# Designing a minibinder against ribosome maturation factor RimM

The target is ribosome maturation factor RimM from Bacillales.

Target sequence: MTTPESFVVGNIVKPQGLHGEVRVKIRTDFPEMRFSPGSSLTLVHSRAELPSSVTVAHSRRHRGVYIVKFREFDSIDEVEKLRGAEIRIPKDALHELGEHEYYFHEIIGCDVFTTDGAHVGTVKEILQPGANDVWVVKRQGSQKDLYLPYIADVVKQVFPEQKRIVIEWMEGLE

Starting binder sequence: MSSDDREQGEFRFRRENREDYRNAMLSLQDRYGGNLVELPDGSILIIFSYSPRRRPPLSDRRVRRQ

Structure prediction before any mutation:
Amino acid sequence: MTTPESFVVGNIVKPQGLHGEVRVKIRTDFPEMRFSPGSSLTLVHSRAELPSSVTVAHSRRHRGVYIVKFREFDSIDEVEKLRGAEIRIPKDALHELGEHEYYFHEIIGCDVFTTDGAHVGTVKEILQPGANDVWVVKRQGSQKDLYLPYIADVVKQVFPEQKRIVIEWMEGLE
Amino acid sequence: MSSDDREQGEFRFRRENREDYRNAMLSLQDRYGGNLVELPDGSILIIFSYSPRRRPPLSDRRVRRQ
């Protein structure tokens, strides 16, 4: 049971202004959706006494970060305790992705097979060098990991419910 | 964070591989640095290093097919 119950979408850096806004470091690919007014989010902090659920009143992008106001807090004094908190979204609030898109947690841990059924290994890491994502596969009985570009010629099928991936083995993969 | 957590990766490709495969693999060298070596059989080996995540990510980030 390795699927998280919640996912990090941001980190609260510090209060912004006097009226309950906070500066948020962006950790999500979907900040406009996650920080939209009315969004229900959770806060996780090592200190006790934070409400487990907060609601976005308003937000705006500002120079690579988000400025977020939660309905529950109205002053700098109230939000000072939020410094360093993680902002998370519950698993059941994740939206459905488009065709051939997957969340990291759907891919990491999958068993990888060739089109003829040979077991290759298990996905341990995702690298994002720019043009294409590259999935790192730990192989059984090998010291060398395999590096799979996420392109149609290489990754043929993904079955996230079964934690199974099918690839076309080709020269150069190892 | 410790600089000793780096892993070394390697892969090879041939000039006859499809362009998108070659470009994807070359992007690893561009992003992470590394050495390029032509092997006697004409294939190209790339050796690079990266810092793996310490734990599975709690991220809502996605992978996309190009």
């Amino acid at each position: 049971m390795t699927t998280p119950e919640s996912f990090v979408v941001g980190n609260i850096v510090k209060p912004q202004g006097l009226h309950g806004e906070v500066r948020v470091k962006i950790r999500t690919d979907f900040p406009e959706m996650r920080f939209s007014p009315g969004s229900s989010l959770t806060l996780v902090h090592s200190r006790a006494e934070l409400p487990s659920s907060v609601t976005v009143a308003h937000s705006r992008r500002h120079r690579g970060v988000y400025i977020v106001k939660f309905r529950e807090f109205d002053s700098i004094d109230e939000v000072e305790k939020l410094r360093g908190a993680e902002i998370r979204i519950p698993k059941d609030a994740l939206h459905e992705l488009g065709e051939h898109e997957y969340y990291f947690h759907e891919i990491i841990g999958c068993d990888v097979f060739t089109t003829d059924g040979a077991h290759v290994g298990t996905v341990k890491e995702i690298l994002q060098p720019g043009a294409n994502d590259v999935w790192v596969v730990k192989r059984q009985g090998s010291q060398k990991d395999l590096y799979l570009p996420y392109i149609a010629d290489v990754v043929k099928q993904v079955f996230p419910e079964q934690k199974r991936i099918v690839i076309e083995w080709m020269e150069g993969l190892e | 964070m410790s600089s000793d957590d780096r892993e070394q990766g390697e892969f090879r490709f041939r000039r006859e591989n499809r362009e998108d495969y070659r470009n994807a693999m070359l992007s690893l060298q561009d992003r992470y640095g590394g050495n390029l070596v032509e092997l006697p059989d004409g294939s190209i080996l790339i050796i690079f290093s990266y810092s793996p995540r310490r734990r599975p990510p709690l991220s809502d980030r996605r992978v996309r097919r190009q």

All structures and binding changes described here are computed predictions, not experimental observations.

Trial 1. The p.Asp20Lys/p.Val63Thr variant is predicted to bind more strongly than the starting design. Binder Asp20 sits near a like charge, target Asp153, whereas lysine removes that repulsion and rests against target Ile151 and Asp153. Threonine at binder position 63 keeps valine's branched shape and most of its packing, while adding hydrogen bonds to target Asp133 and Trp135. Either edit could explain the gain, and both are carried forward.

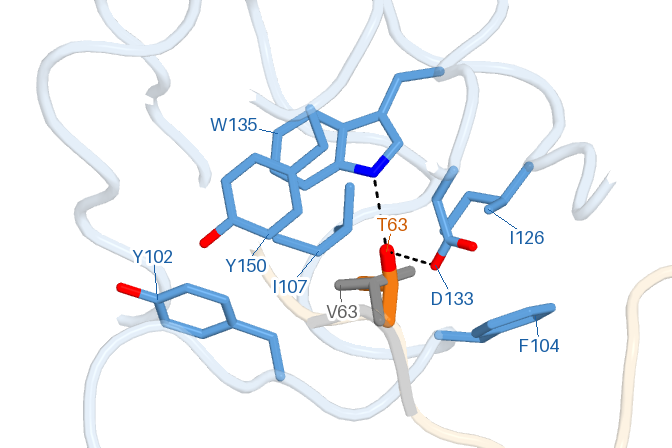
The p.Val63Thr edit, old side chain in gray and new in orange, with target residues including Tyr102, Asp133 and Trp135 in blue. Dashes in these pictures mark polar contacts in a single prediction; only those that persist from model to model count as bonds in the text.

Trial 2. For p.Glu10Gln/p.Ser27Ala, the computed result is a loss in binding relative to the best design so far. Neutral glutamine gives up the salt bridge from binder Glu10 to target Lys144. On the binder's helix, alanine stays against target Pro129 and Gly130 but loses serine's contact with Ala131. Either loss may contribute.

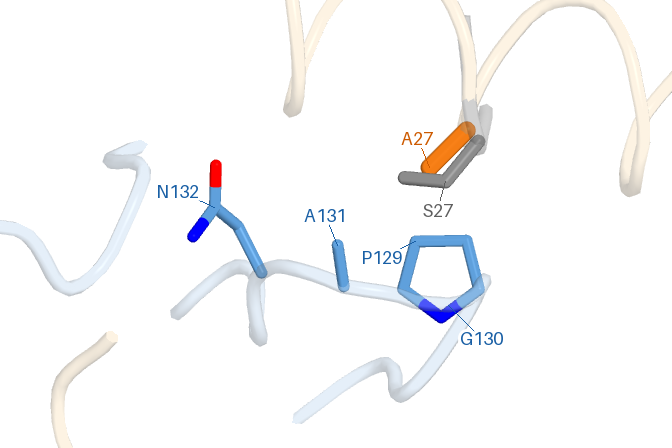
The p.Ser27Ala edit beside target Pro129, Gly130, Ala131 and Asn132.

Trial 3. The pair p.Phe13Leu/p.Ser27Thr greatly weakens predicted binding. Binder Leu13 reaches target Met170, where phenylalanine had no stable partner. However, binder residue 27 leaves the target's Pro129 to Ala131 loop for Ile151, and the salt bridge to target Lys144 disappears. This suggests that the binder sits differently, and less favorably.

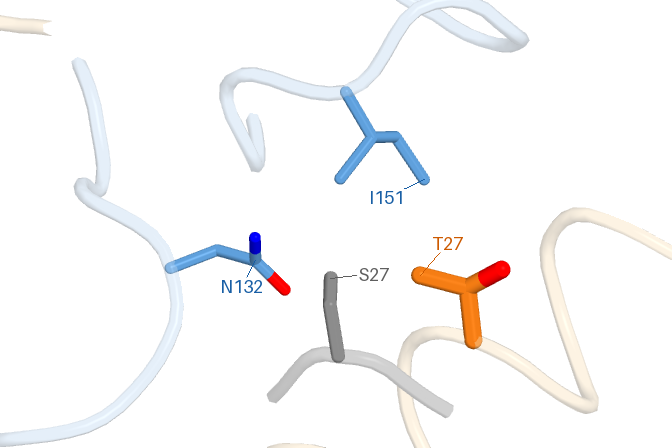
The p.Ser27Thr edit near target Asn132 and Ile151, with the old binder overlaid on the new pose.

Trial 4. The p.Glu10Val/p.Lys20Arg variant is modelled as binding far less strongly than the best design so far. Valine cannot form the salt bridge to target Lys144. Arginine preserves the positive charge at binder position 20 but loses lysine's contacts with target Ile151 and Asp153, so charge alone appears insufficient to hold those contacts.

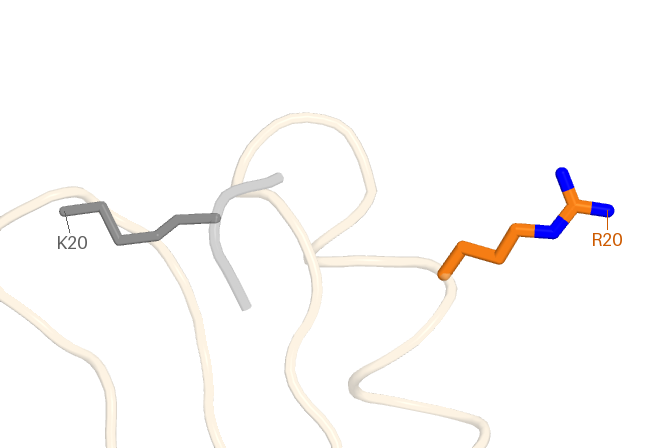
The p.Lys20Arg edit, with the old binder overlaid on the new pose and no target residue near enough to show.

Trial 5. With p.Lys20Glu/p.Arg61Tyr, the prediction is a large loss in binding. Glutamate returns a negative charge to binder position 20 and loses touch with target Ile151 and the acidic Asp153. Binder Tyr61 keeps the backbone hydrogen bond to target Phe104, but gives up arginine's salt bridge to Asp29 and hydrogen bond to Gln128. Both edits plausibly suit this acidic surface less well.

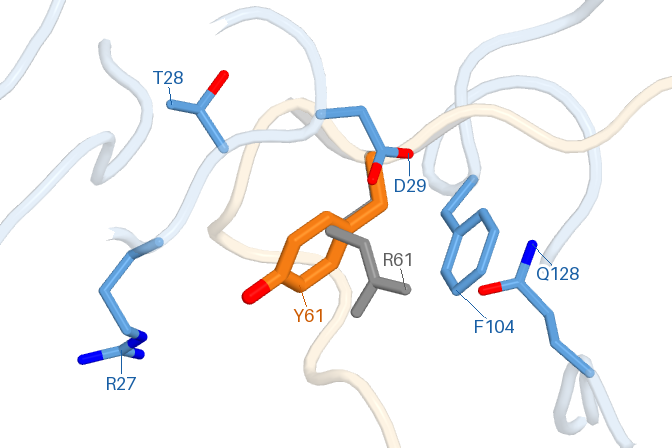
The p.Arg61Tyr edit among target Arg27, Thr28, Asp29, Phe104 and Gln128.

Trial 6. Together, p.Phe11Leu/p.Thr63His weaken predicted binding. Binder residue 11 touches target Pro149 either way. Binder His63 still hydrogen bonds to target Asp133, but loses threonine's bond to Trp135 and its packing against Tyr102 and Ile126. The larger ring probably fits this pocket less well, although its effect is not isolated.

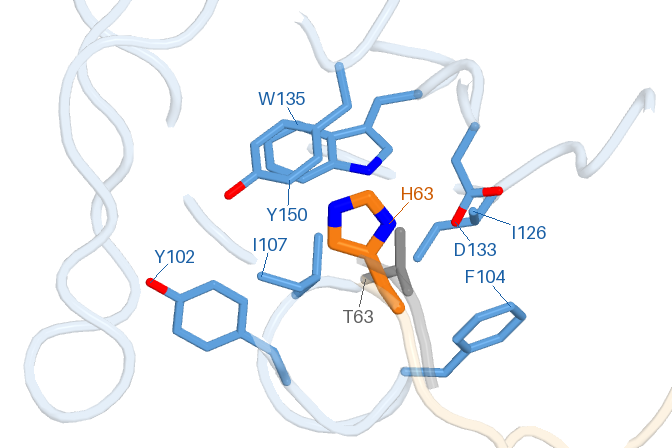
The p.Thr63His edit among target residues including Tyr102, Ile126, Asp133 and Trp135.

Trial 7. The p.Ser27Glu/p.Arg53Ile variant is expected to bind less strongly than the best design so far. Binder Glu27 adds hydrogen bonds to target Ala131 and Asn132, while binder Ala24 loses its own bond to Asn132. Binder residue 53 keeps its backbone bond to target Glu125. These contacts do not readily explain the decline.

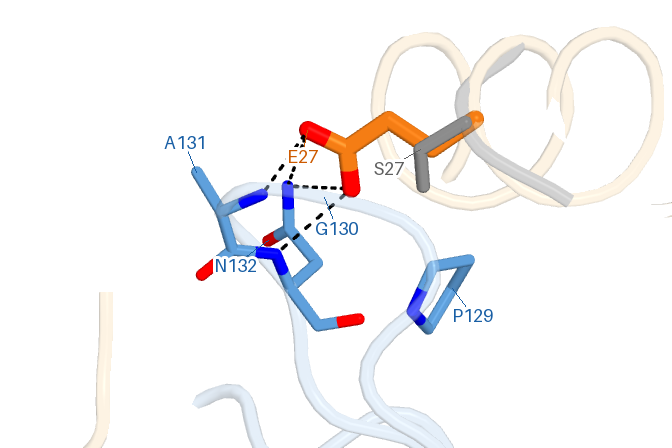
The p.Ser27Glu edit beside the target loop from Pro129 to Asn132.

Trial 8. For p.Gly9Tyr/p.Pro57Leu, the modelled result is a steep loss in binding. Binder Tyr9 lies against target Tyr147, which glycine only grazed. Binder Leu57 keeps target Ile108 and trades Phe104 for Met1, Pro4 and His105. Glycine and proline both have unusual backbone preferences, so replacing them may cost more than the new packing repays.

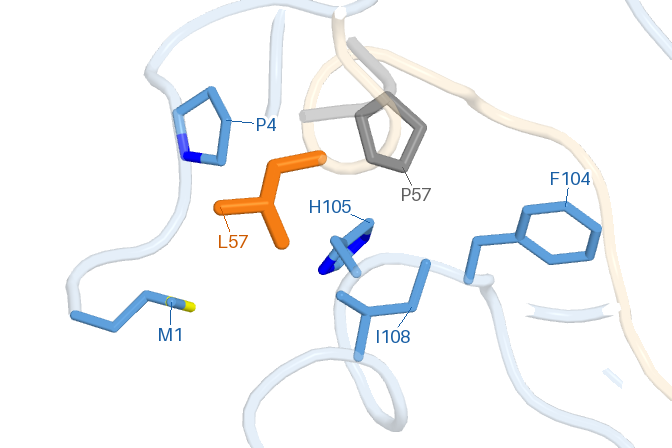
The p.Pro57Leu edit with target Met1, Pro4, Phe104, His105 and Ile108.

Trial 9. The pair p.Ala24Ile/p.Arg64Leu leaves predicted binding about unchanged. Binder Ile24 gains hydrophobic contact with target Val134 but loses the backbone hydrogen bond to Asn132. Binder Leu64 rests against target Glu101 as arginine did, suggesting that its positive charge is dispensable. Neither edit is kept.

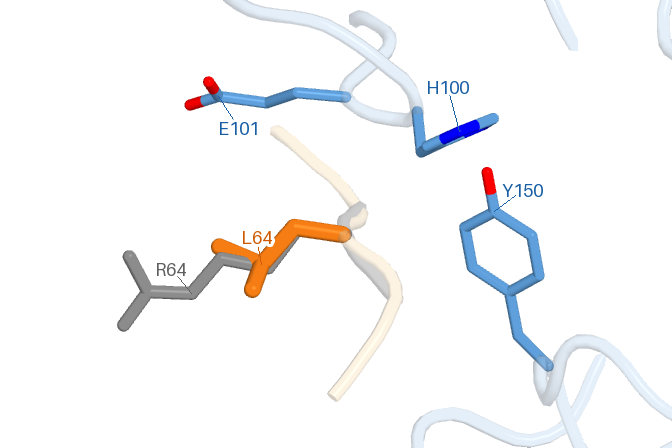
The p.Arg64Leu edit near target His100, Glu101 and Tyr150.

Trial 10. The p.Gly9Val/p.Asp60Gln variant is predicted to bind far less strongly than the best design so far. Its placement on the target is too uncertain to describe new contacts. Binder Asp60 had a hydrogen bond to target Thr28 and a salt bridge to Arg34, and glutamine lacks the charge for the latter. Replacing binder Gly9 may also matter, as it features in trial 8 too.

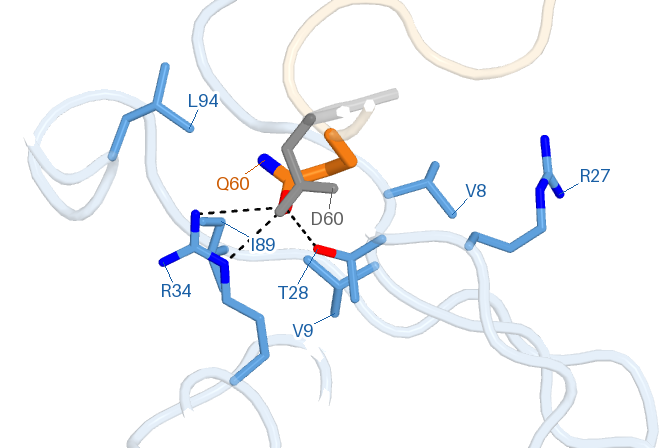
The p.Asp60Gln edit with target residues including Val8, Thr28 and Arg34.

Trial 11. With p.Lys20Gln/p.Thr63Asn, the computed outcome is a large loss in binding. Binder Gln20 still touches target Asp153, but offers no opposite charge and loses Ile151. Binder Asn63 hydrogen bonds to target Tyr102 and Trp135, but no longer to Asp133. Poorer pairing with these two target aspartates is a plausible cause.

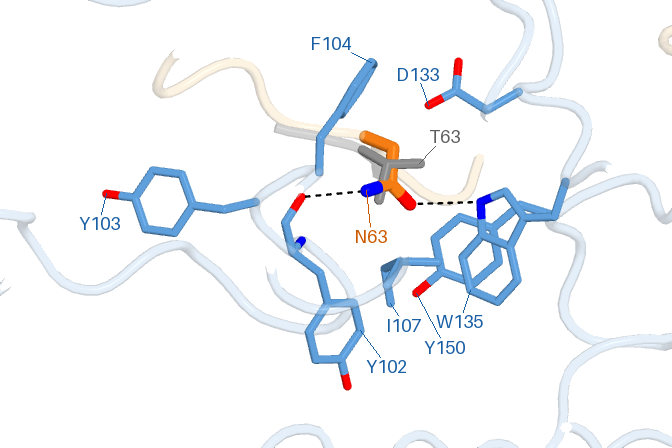
The p.Thr63Asn edit among target residues including Tyr102, Asp133 and Trp135.

Trial 12. Together, p.Tyr21Phe/p.Ser59Thr strengthen predicted binding. Binder Phe21 covers the same target residues as tyrosine, Pro149, Ile151, Val154 and Met170, and a ring without a hydroxyl may suit this nonpolar patch better. Binder Thr59 settles against target Phe104, whereas serine only brushed Phe7, Val8 and Arg27. Their contributions cannot be separated, and both edits join the best design so far.

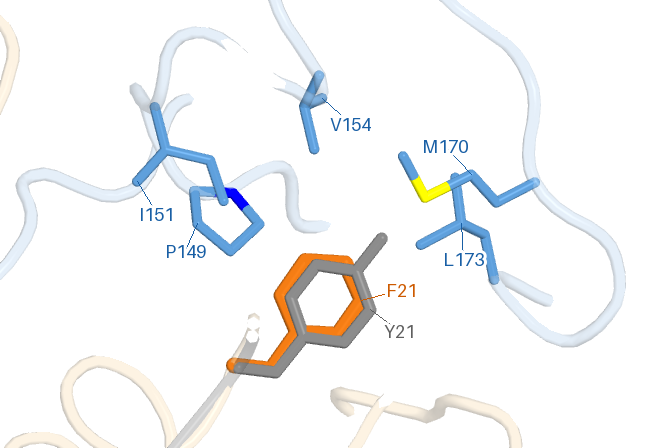
The p.Tyr21Phe edit with target Pro149, Ile151, Val154, Met170 and Leu173.

Trial 13. The p.Phe13Leu/p.Ala24Met variant is expected to bind much less strongly than the best design so far. Binder Met24 gains target Val134 but loses Asn132, hydrogen bond included. Binder residue 13 makes little target contact before or after. Still, this is the second large loss involving Leu13, so phenylalanine may support the binder's own fold.

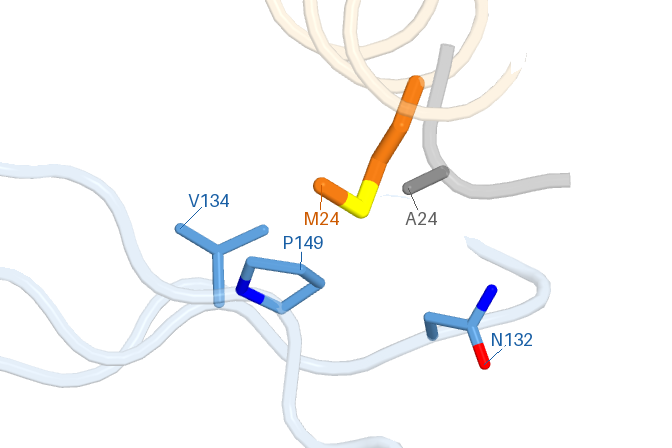
The p.Ala24Met edit beside target Asn132, Val134 and Pro149.

Trial 14. For p.Asn17Ala/p.Arg18Asp, the prediction is a sharp loss in binding. Neither original binder residue has a lasting target contact, and Ala17 makes none either. Binder Asp18, however, brings a negative charge close to target Asp153, which also loses its contact with binder Lys20. Repulsion is a likely contributor, though the alanine may share the blame.

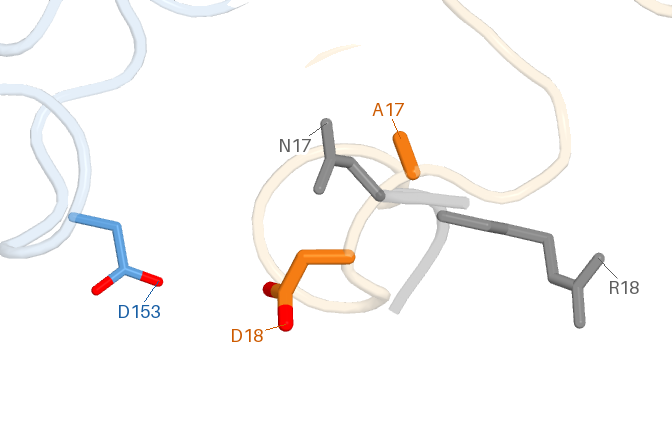
The p.Asn17Ala/p.Arg18Asp edits with target Asp153.

Trial 15. The pair p.Ala24Met/p.Pro56Ala leaves modelled binding essentially unchanged. This time binder Met24 keeps the backbone hydrogen bond to target Asn132 while touching Val134, Tyr147 and Pro149. Binder Ala56 adds a contact with target Phe104 that proline lacked. Methionine can apparently be accommodated, which points further toward Leu13 as the problem in trial 13. Neither edit is carried forward.

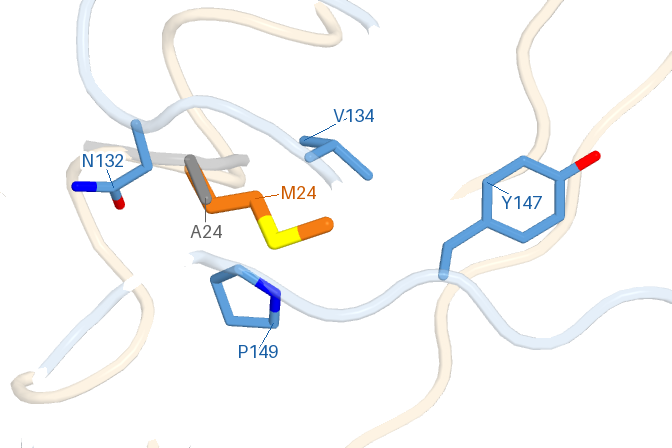
The p.Ala24Met edit with target Asn132, Val134, Tyr147 and Pro149.

Trial 16. The p.Glu16Arg/p.Arg31Lys variant is computed to bind far less strongly than the best design so far. Binder Lys31 exchanges arginine's packing against target Pro129 for a hydrogen bond to the Gln128 backbone. Binder residue 16 reverses charge without engaging the target, while nearby binder Lys20 loses target Asp153 and Met170. The damage may therefore be partly indirect.

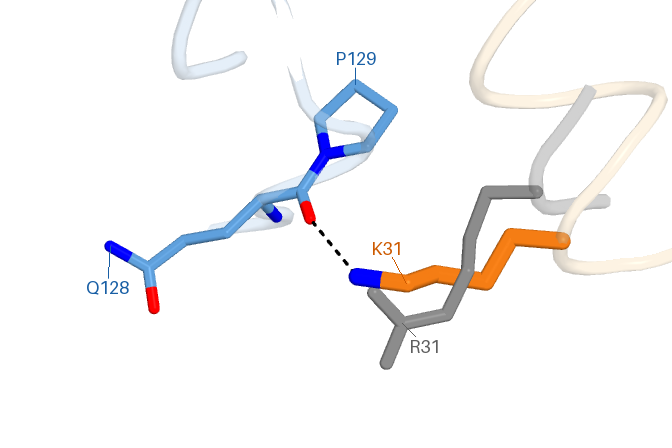
The p.Arg31Lys edit beside target Gln128 and Pro129.

Trial 17. With p.Asn17Ala/p.Pro52Ser, the predicted result is a large loss in binding. Both edits lie in binder loops, and their only direct cost is proline's faint contact with target Glu125. Yet the binder shifts, losing the salt bridge to target Lys144 and the contacts of binder Phe11 with target Tyr147 and Pro149. One or both original residues may help hold the binding surface in shape.

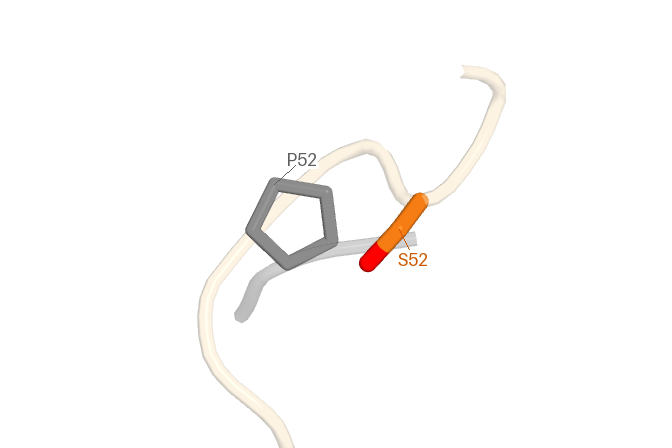
The p.Pro52Ser edit, with the old binder overlaid on the new pose and no target residue close enough to draw.

Trial 18. Together, p.Ser27Leu/p.Arg65Lys greatly weaken computed binding. Binder residue 27 moves from target Pro129 and Ala131 to Asn132, which loses its contacts with binder Ala24, perhaps through crowding by the leucine. Binder Lys65 retains arginine's packing and backbone pairing, but loses the side-chain hydrogen bond to target His100. Either change could be responsible.

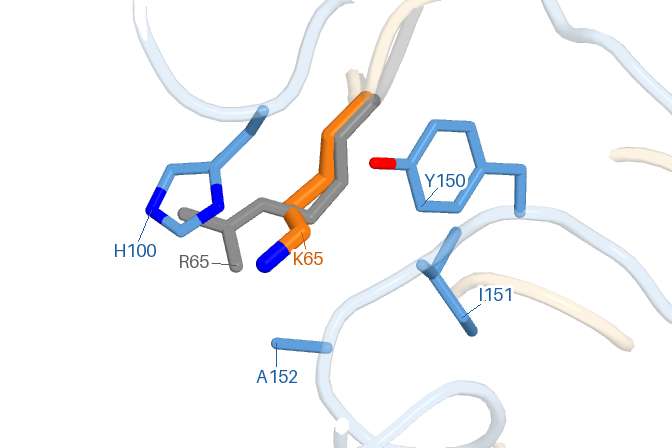
The p.Arg65Lys edit among target His100, Tyr150, Ile151 and Ala152.

Trial 19. The p.Glu10Ile/p.Arg62Lys variant is predicted to bind about as strongly as the best design so far. Binder Lys62 preserves arginine's salt bridge to target Glu101 and its backbone bonds to Asp29 and Gln128. Binder Ile10 gives up the salt bridge to target Lys144, suggesting that losing this bridge does not by itself explain trials 2 and 4. Neither edit is kept.

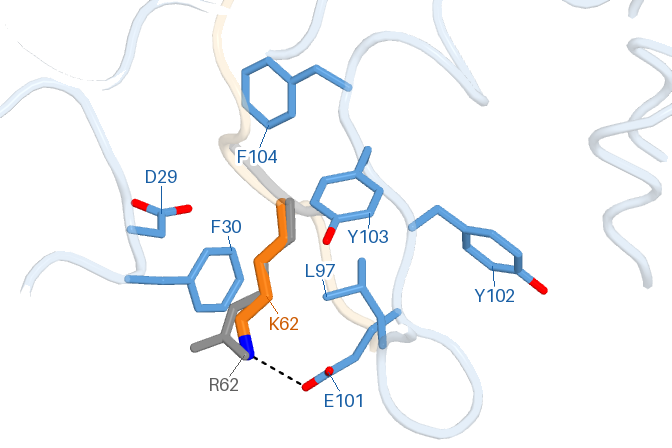
The p.Arg62Lys edit with target residues including Asp29, Phe30 and Glu101.

The best design overall comes from trial 12 and carries p.Asp20Lys/p.Tyr21Phe/p.Ser59Thr/p.Val63Thr. It is predicted to bind far more strongly than the starting design, and its interface is modelled with confidence.

Final binder sequence: MSSDDREQGEFRFRRENREKFRNAMLSLQDRYGGNLVELPDGSILIIFSYSPRRRPPLTDRRTRRQ

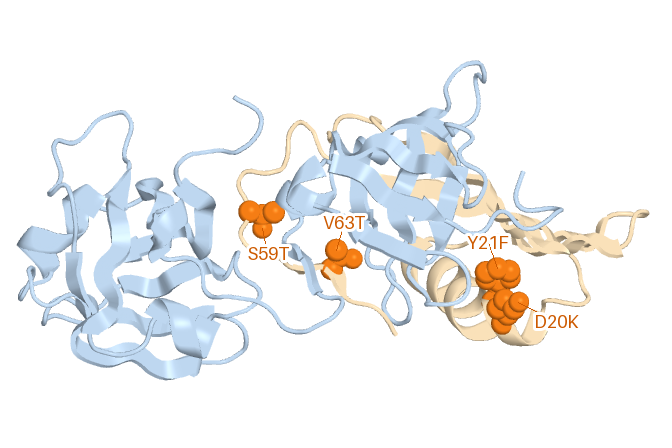
The whole final complex, with the target in pale blue, the binder in pale orange and side chains that differ from the start as orange spheres.

The predictions favor a binder that holds RimM in two regions. In the first, binder residues 58 to 65 run along the target, pairing their backbone with target Val8, Phe104, Tyr102 and His100. Position 63 does best with a small, branched, polar side chain, threonine, which hydrogen bonds to both target Asp133 and Trp135. Around it, the favored binder has Thr59 against target Phe104, Asp60 opposite target Arg34, arginines at 61 and 65, and a positive charge at 62 for target Glu101.

In the second region, the binder's helix, the predictions favor lysine at 20 beside target Asp153, phenylalanine at 21 on the nonpolar patch around target Pro149, and serine at 27 against the target's Pro129 loop. Binder position 24 can accept larger hydrophobic residues, with no evident benefit.

Because the edits come in pairs, the cautions are inferences. The predictions argue against negative charges near target Asp153, larger polar residues at binder position 63, and replacing binder Ser27. They also favor leaving binder Gly9, Phe13 and Asn17 alone: these make little direct contact with RimM, yet every trial that changes one brings a large predicted loss.